# An antibody Fv against an EFTu-like domain

The target is a translation elongation factor EFTu-like domain-containing protein.

Target sequence: MEEKIGEVTHYFGHIPAGIFKLAGTLKRGDKVHVKGATTDFTQEITSMQVDHKNVEEGKKGDEVGVEIDQKVRDGDEVFLVTQ

Starting heavy (HC) and light (LC) variable domains, each numbered sequentially: VH: DVQLQESGPSLVKPSQTLSLTCSVTGDSVTDDDYSWIRKFPGNRLEYMGYVNDKGNTNYNPSLKSRISITRDTSKNQYYLDLNSVTTEDTATYYCANLAWGYWGQGTLVTVSA VL: DIVLTQSPATLSVTPGNSVSLSCRASQSIDRRLHWYQQKSHESPRLLIKFASKLLSGIPSRFSGSGSGTDFTLSINSVETEDFGMYFCQQNQQLPLTFGGGTKLEIK

Folding the sequences together gives this model.
Amino acid sequence: MEEKIGEVTHYFGHIPAGIFKLAGTLKRGDKVHVKGATTDFTQEITSMQVDHKNVEEGKKGDEVGVEIDQKVRDGDEVFLVTQ
Amino acid sequence: DVQLQESGPSLVKPSQTLSLTCSVTGDSVTDDDYSWIRKFPGNRLEYMGYVNDKGNTNYNPSLKSRISITRDTSKNQYYLDLNSVTTEDTATYYCANLAWGYWGQGTLVTVSA
Amino acid sequence: DIVLTQSPATLSVTPGNSVSLSCRASQSIDRRLHWYQQKSHESPRLLIKFASKLLSGIPSRFSGSGSGTDFTLSINSVETEDFGMYFCQQNQQLPLTFGGGTKLEIK
């Protein structure tokens, strides 16, 4: 069961990290499915930052930095995976 | 699958510019950060710099005035130029995508008169 | 620059035994510590990202732990193909830096 909760707005390859612009709540430990033209993978959120500070939760409207398991591209969609 | 391969001279004279090419297949140089790393005799690894997906560069301050990393997106290649080399630049040079663990095979460059 | 100090410089082990390799950072790098293996005449092979995330295709006998300044790579039941050099690398701060390496060799 998946609900769209955001979109990738930037990729930092040297980390690697993606910036997710959130349309819903994302918590550390949540599982997300990232989908796009060249992107299709699922990962747990193990690190999340807002304004360079570690946070336990990102809310609608936040831009959160997330360490990513696979390469993402601007415009990829982010879905929250729930039981 | 992403593959990287270094090419260029194996011998360069002191004071010359060391120029290497990395050919990338399986990904575009405009889609990730691509780095140059070198390994000295004695197994010390050194980050030299990268070019990012937008074409912007970051260089190790230890090399700052001597290094240039450029790319040709139509050939899907990126390049290393290291100016004014000395024998202490003798090393195996790797091109790499560090984020995802893709490395070329490495090319030994010897700087010798 | 962030200095990564690996110890020991050389570690001799009989196949079947387990080992731990240390990497210590000169300042906190959170979990931005990555482990590579390099065998003779080969390119570095990425084993672990972000201290503990094992890459696909890497045997489960490899594991990583630590955060802040102290990090460990563990190999349970060392196999003969595991002998070679091991490097840690940080990407918390530019320039990116590597540790000096640990040589894992047969006892």
């Amino acid at each position: 069961m998946e609900e769209k909760i955001g979109e990738v707005t930037h990729y930092f390859g040297h980390i690697p990290a993606g910036i997710f612009k959130l349309a819903g709540t994302l918590k550390r430990g949540d599982k997300v499915h990232v989908k796009g033209a060249t992107t299709d993978f699922t990962q747990e959120i193990t690190s999340m930052q807002v304004d360079h500070k570690n946070v336990e939760e990102g809310k609608k409207g936040d831009e959160v930095g997330v360490e990513i398991d696979q390469k993402v591209r601007d415009g990829d969609e982010v879905f929250l995976v729930t039981q | 699958d992403v593959q990287l391969q270094e090419s260029g001279p194996s011998l360069v004279k002191p004071s010359q510019t060391l120029s290497l090419t990395c050919s990338v297949t399986g990904d575009s140089v405009t889609d990730d950060d691509y780095s140059w790393i070198r390994k000295f005799p004695g197994n010390r690894l050194e980050y030299m710099g990268y070019v990012n997906d937008k074409g912007n560069t970051n260089y190790n301050p230890s090399l700052k005035s001597r290094i240039s990393i450029t790319r040709d997106t139509s050939k899907n290649q990126y390049y290393l130029d290291l100016n004014s080399v000395t024998t202490e630049d003798t090393a195996t040079y790797y091109c790499a995508n560090l984020a995802w663990g893709y490395w070329g095979q490495g090319t030994l460059v010897t700087v010798s008169a | 620059d962030i200095v990564l100090t690996q110890s020991p410089a050389t570690l001799s082990v009989t196949p079947g035994n387990s080992v731990s390799l240390s990497c210590r950072a000169s300042q906190s790098i959170d979990r931005r510590l990555h482990w590579y293996q390099q065998k003779s005449h080969e390119s570095p092979r990425l084993l672990i990202k972000f201290a503990s995330k094992l890459l696909s295709g890497i045997p489960s006998r490899f594991s990583g732990s630590g955060s802040g300044t102290d990090f460990t790579l563990s190999i349970n039941s060392v196999e003969t193909e595991d002998f070679g050099m091991y490097f840690c690398q940080q990407n918390q701060q530019l320039p990116l830096t590597f540790g000096g390496g640990t040589k894992l060799e047969i006892k």

All structures and binding effects described here are computed predictions, not measurements.

## Around target His14, Asn54 and Lys71

The first variant changes HC lysine 54 to aspartate and LC asparagine 91 to leucine. HC Lys54 has no stable target contact, while LC Asn91, in CDR-L3, hydrogen-bonds to the backbone of target His14 and Ile15 and rests against Ile15. The variant scores below the incumbent, here the starting design, and yields no reliable bound structure. Leucine's side chain cannot make those hydrogen bonds, though the HC charge reversal could also be responsible.

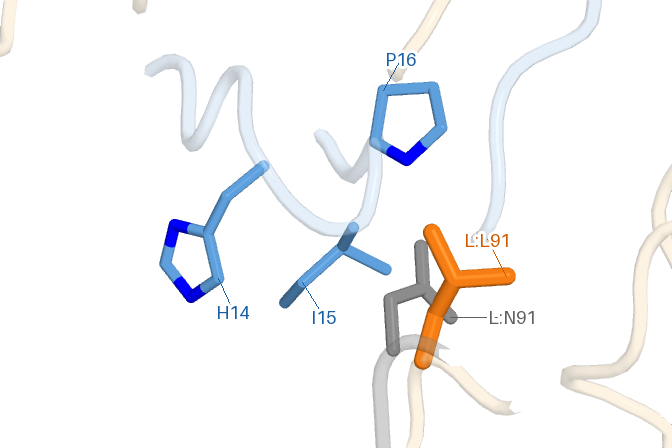
LC asparagine 91 to leucine beside target His14, Ile15 and Pro16, with the old side chain gray, the new one orange and the target blue. Dashes in these pictures mark polar contacts in a single prediction; some don't hold up in repeat predictions, and the text doesn't count them.

Next come HC aspartate 31 to tyrosine and HC tyrosine 50 to histidine. HC Asp31 forms a salt bridge with target Arg73 and a backbone hydrogen bond to Lys71; HC Tyr50 packs against and hydrogen-bonds to target His14. The score is about level, so the incumbent stays. The backbone bond and His14 packing survive, but the salt bridge and the bond to His14 go, suggesting that neither is essential.

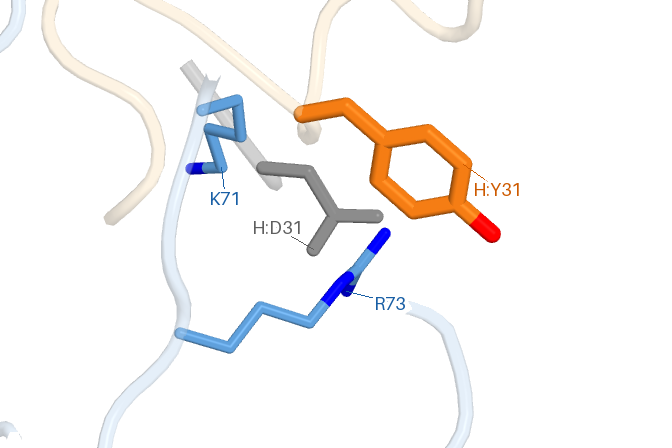
HC aspartate 31 to tyrosine, near target Lys71 and Arg73.

LC aspartate 30 to tyrosine alters a CDR-L1 residue that only grazes target Asn54. The modelled interface improves, and this variant becomes the incumbent. The ring lies against target Lys53 and Asn54, while LC Gln92 gains hydrogen bonds to target Gln49 and the His52 backbone. The larger side chain probably covers loop surface that aspartate could hardly reach.

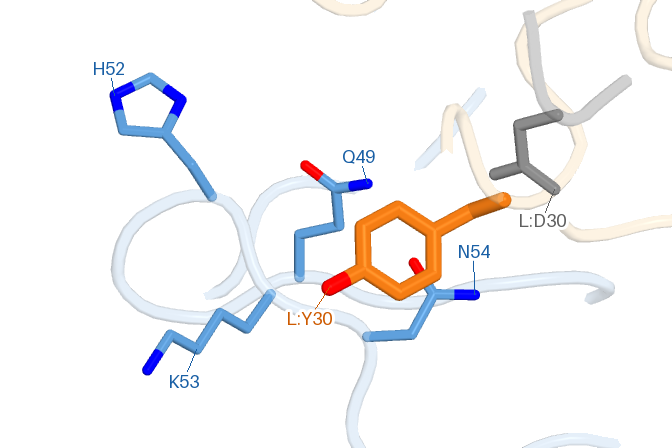
LC aspartate 30 to tyrosine, with target Gln49, His52, Lys53 and Asn54.

The following variant pairs HC aspartate 32 to tyrosine with LC tyrosine 30 to glutamine. HC Asp32 hydrogen-bonds to target Tyr11 and forms a salt bridge with Lys71; LC Tyr30 supplies the packing just described. The pair is predicted to diminish binding sharply, and no dependable binding mode emerges. Losing either the charge or the LC ring could account for this.

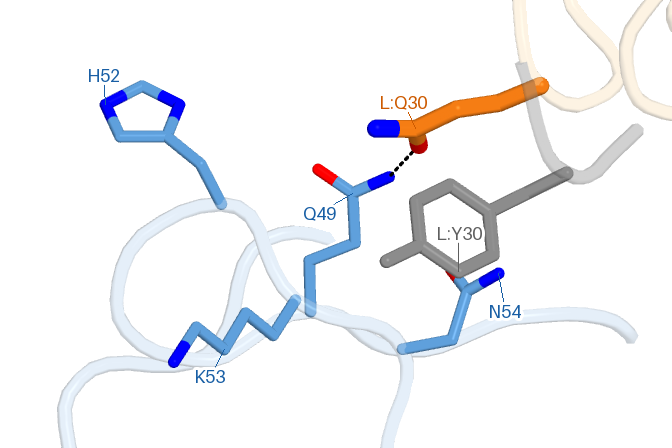
LC tyrosine 30 to glutamine, facing target Gln49, His52, Lys53 and Asn54.

HC lysine 54 to tyrosine replaces a CDR-H2 residue that now brushes target Asp74. It is inferior by the score. The tyrosine finds no lasting contact, so the contacts explain little, although a positive charge near Asp74 may help even at a distance.

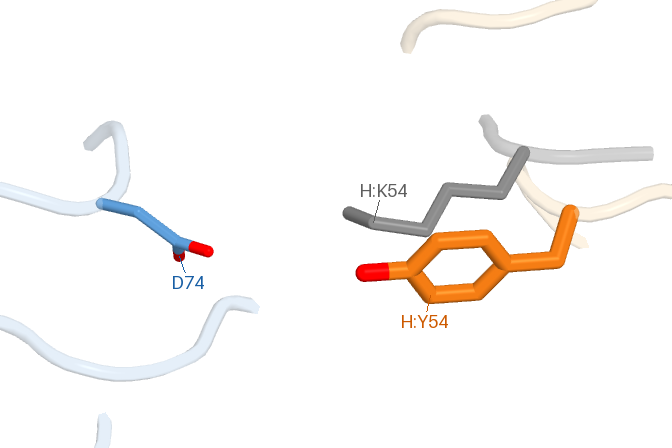
HC lysine 54 to tyrosine, near target Asp74.

## The Ile15–Pro16 surface and the Lys71 side

LC phenylalanine 50 to isoleucine changes the CDR-L2 ring lying on target Ile15, Pro16 and Glu67. The variant scores far below the incumbent, with no trustworthy placement on the target. Isoleucine is also hydrophobic, so the likely problem is shape: a short, branched side chain cannot reproduce a broad, flat face.

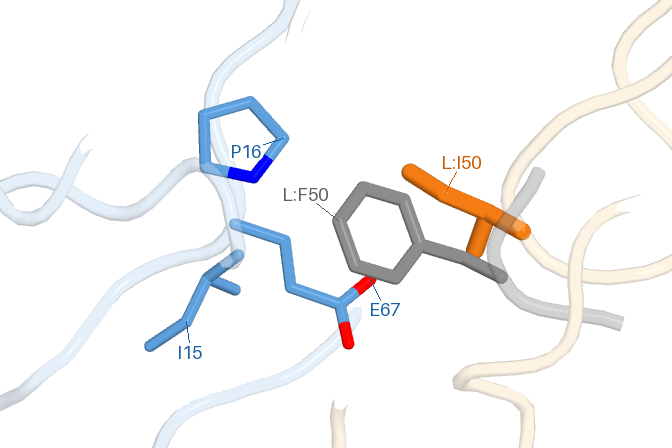
LC phenylalanine 50 to isoleucine, beside target Ile15, Pro16 and Glu67.

In CDR-H1, HC aspartate 27 to tyrosine accompanies HC aspartate 31 to glutamine. The former aspartate makes a salt bridge with target Lys71, and the latter reaches it through a backbone hydrogen bond. The modelled interface deteriorates severely, leaving no credible bound arrangement. Removing two negative charges near a basic patch is a plausible cause. Since HC position 31 has already accepted tyrosine, suspicion falls more on position 27, without proof.

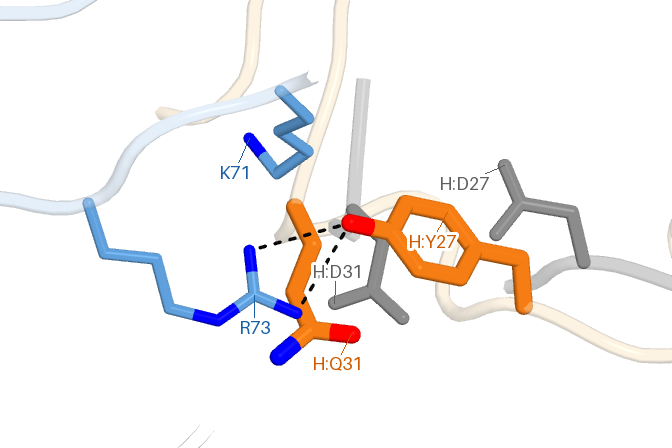
HC aspartate 31 to glutamine and HC aspartate 27 to tyrosine, with target Lys71 and Arg73.

LC phenylalanine 50 to valine revisits the ring covering target Ile15, Pro16 and Glu67. This variant is far inferior by the score, and its binding mode is uncertain. Valine branches close to the backbone, as isoleucine does, reinforcing the inference that hydrophobicity alone is insufficient here.

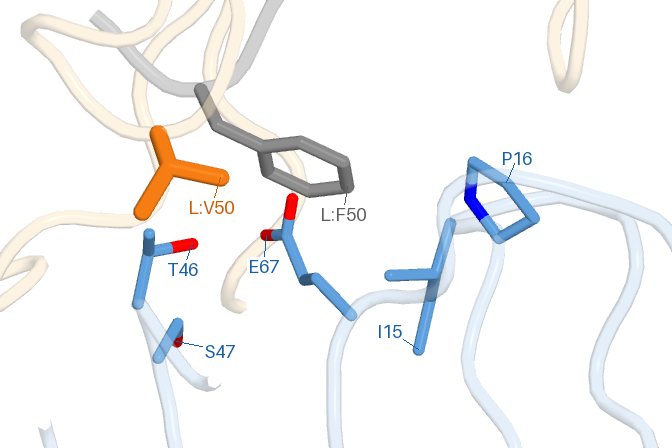
LC phenylalanine 50 to valine, with target Ile15, Pro16, Thr46, Ser47 and Glu67.

## The Gly13 loop and its neighbouring strands

HC alanine 99 to glycine removes a CDR-H3 methyl group that sits against target Gly13 and Pro16. The variant scores far above the incumbent and takes its place. Glycine only skims target residues 13 to 16; LC Leu96 gains packing on target His14, while LC Arg32 loses packing on Glu67. These small shifts hardly explain so large a gain. Extra room or backbone freedom may let the target loop settle more comfortably.

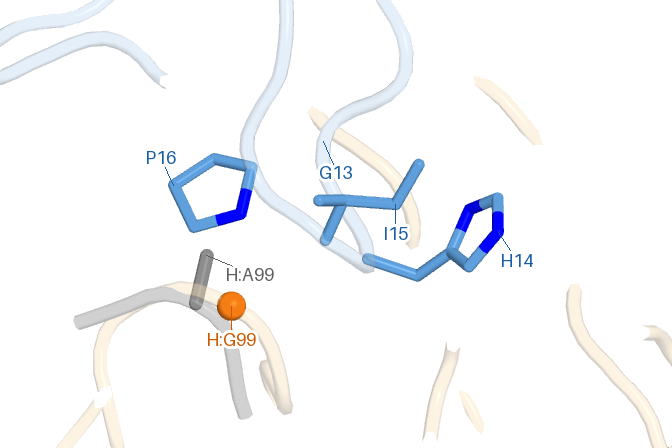
HC alanine 99 to glycine, beside target Gly13, His14, Ile15 and Pro16.

HC aspartate 53 to tyrosine then comes with LC asparagine 91 to serine. HC Asp53 scarcely reaches target Tyr11, and LC Asn91 bonds to the target backbone at His14 and Ile15. Together they are predicted to boost binding, and both are carried forward. HC Tyr53 packs against target His10, Tyr11 and Asp74, hydrogen-bonding to His10, Asp74 and the Tyr11 backbone. LC Ser91 keeps the bond to Ile15, and HC Lys54 now rests on target His10. The tyrosine's combination of ring and hydroxyl is an attractive explanation, but neither replacement is tested alone.

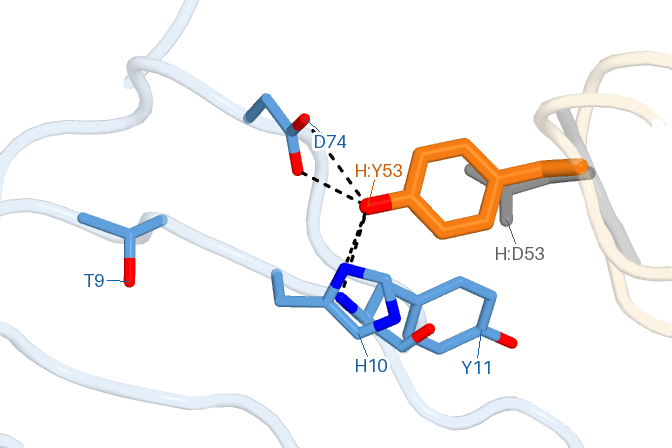
HC aspartate 53 to tyrosine, with target Thr9, His10, Tyr11 and Asp74.

The next variant combines LC tyrosine 30 to leucine, at the contact with target Lys53 and Asn54, and LC phenylalanine 50 to asparagine, at the contact with target Ile15, Pro16 and Glu67. It scores below the incumbent. LC Leu30 touches target Gln49 and Asn54 but misses Lys53. LC Asn50 hydrogen-bonds to target Glu67 but leaves Ile15 and Pro16. The new polar contact apparently cannot offset the lost aromatic coverage, though the two replacements' effects cannot be separated.

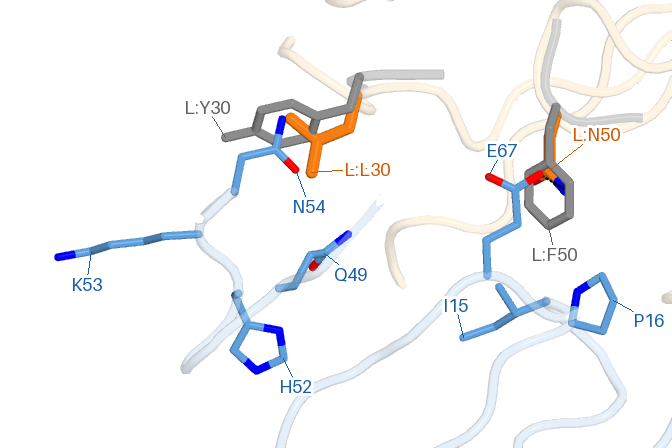
LC tyrosine 30 to leucine and LC phenylalanine 50 to asparagine, with target Ile15, Pro16, Gln49, Lys53, Asn54 and Glu67.

## The heavy-chain loops around target Tyr11

HC aspartate 31 to glycine removes a side chain that currently forms a salt bridge with target Arg73, at a position whose backbone bonds to Lys71. Predicted binding is essentially unchanged, and the incumbent stands. Glycine retains the backbone bond, as tyrosine did, so the Arg73 salt bridge appears dispensable.

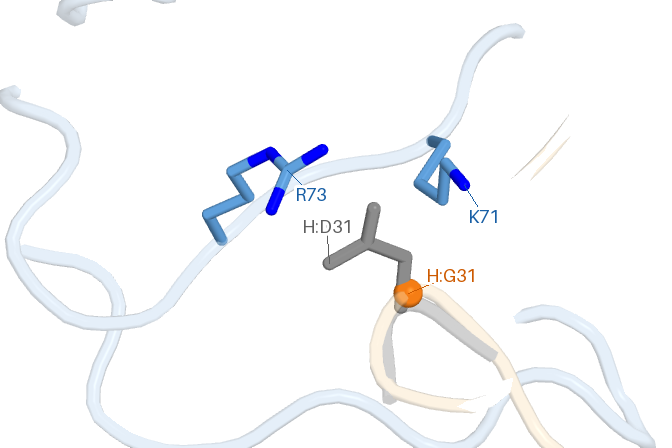
HC aspartate 31 to glycine, near target Lys71 and Arg73.

HC glycine 99 to histidine puts a ring at a position that only lightly touches target Gly13, His14 and Pro16. The modelled interface deteriorates. Histidine hydrogen-bonds to target Tyr11 and the Gly13 backbone and packs against Tyr11, Pro16, Gln70 and Lys71. However, HC Trp100 loses its own bond to Tyr11, and HC Asp32 loses its salt bridge with Lys71. The added contacts seem to come at the neighbours' expense, consistent with glycine also outscoring alanine.

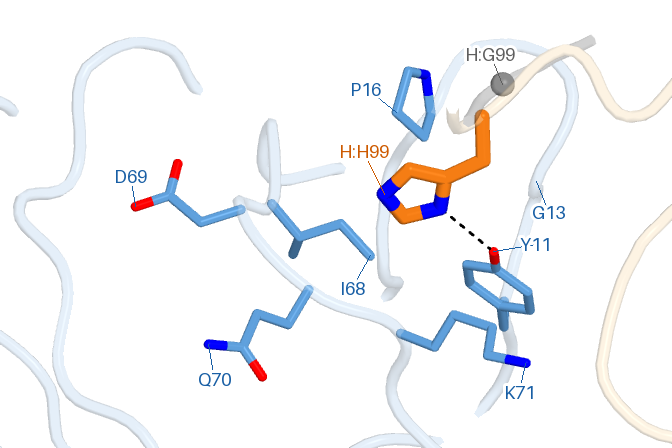
HC glycine 99 to histidine, among target Tyr11, Gly13, Pro16, Gln70 and Lys71.

HC tyrosine 50 to methionine exchanges a residue that now only packs against target His14. The variant scores about even with the incumbent and is not kept. Methionine preserves that packing, as histidine did, suggesting that several sizeable side chains can serve.

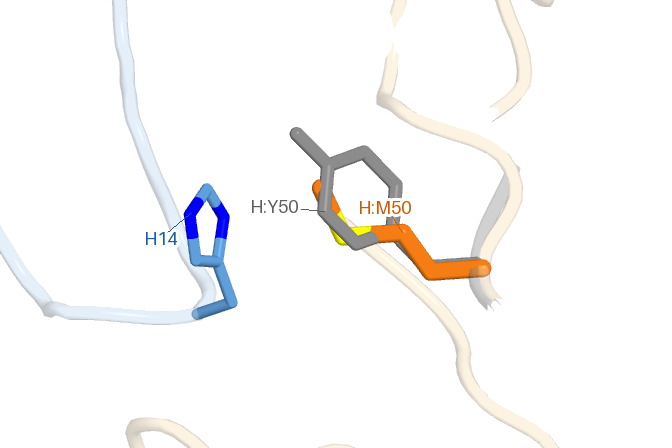
HC tyrosine 50 to methionine, beside target His14.

HC tyrosine 53 to glutamine is joined by HC tryptophan 100 to leucine. The tyrosine engages target His10, Tyr11 and Asp74; the tryptophan hydrogen-bonds to target Tyr11 and lies across Pro16 and Ile68 through Lys71. The variant is far inferior by the score. HC Gln53 retains only the bond to the Tyr11 backbone, and HC Leu100 makes no persistent contact. HC Asp32 also loses its bond to Tyr11, and HC Lys54 its salt bridge with Asp74. Both rings probably matter, in unknown proportions.

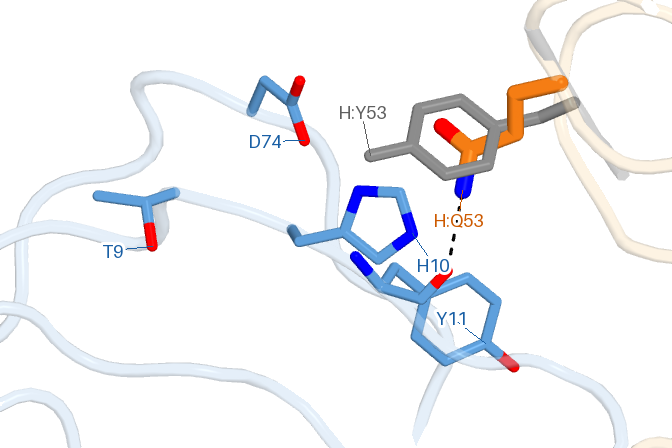
HC tyrosine 53 to glutamine, with target Thr9, His10, Tyr11 and Asp74.

## What the target wants from a binder

The best design carries LC aspartate 30 to tyrosine, HC alanine 99 to glycine, HC aspartate 53 to tyrosine and LC asparagine 91 to serine. It scores far above the starting design, and its interface is predicted with confidence.

Final sequences: VH: DVQLQESGPSLVKPSQTLSLTCSVTGDSVTDDDYSWIRKFPGNRLEYMGYVNYKGNTNYNPSLKSRISITRDTSKNQYYLDLNSVTTEDTATYYCANLGWGYWGQGTLVTVSA VL: DIVLTQSPATLSVTPGNSVSLSCRASQSIYRRLHWYQQKSHESPRLLIKFASKLLSGIPSRFSGSGSGTDFTLSINSVETEDFGMYFCQQSQQLPLTFGGGTKLEIK

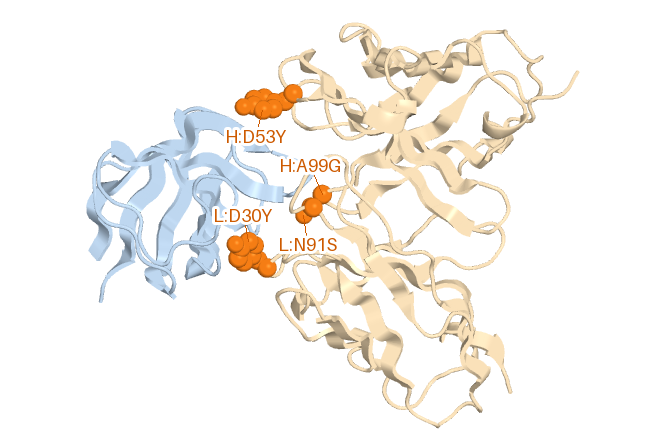
The final complex, with the target pale blue, the binder pale orange and side chains that differ from the start as orange spheres.

The predictions favor aromatic coverage: LC Phe50 over target Ile15 and Pro16, LC Tyr30 against target Lys53 and Asn54, HC Tyr53 at target His10, Tyr11 and Asp74, and HC Trp100 across target Pro16 and Ile68 through Lys71. Single replacements support the two LC rings, while the HC rings are tested only in paired variants.

Around these rings, the predictions favor glycine at HC 99 and lysine at HC 54 near target Asp74. More tentatively, they favor aspartates at HC 27 and 32 facing target Lys71, and a small polar residue at LC 91 that can bond to the target's Ile15 backbone. HC 31 and 50 tolerate varied side chains, with no predicted gain.

The predictions argue against branched aliphatic residues at LC 50, stripping several charges from CDR-H1, and adding bulk at HC 99, where new contacts appear to displace more useful ones.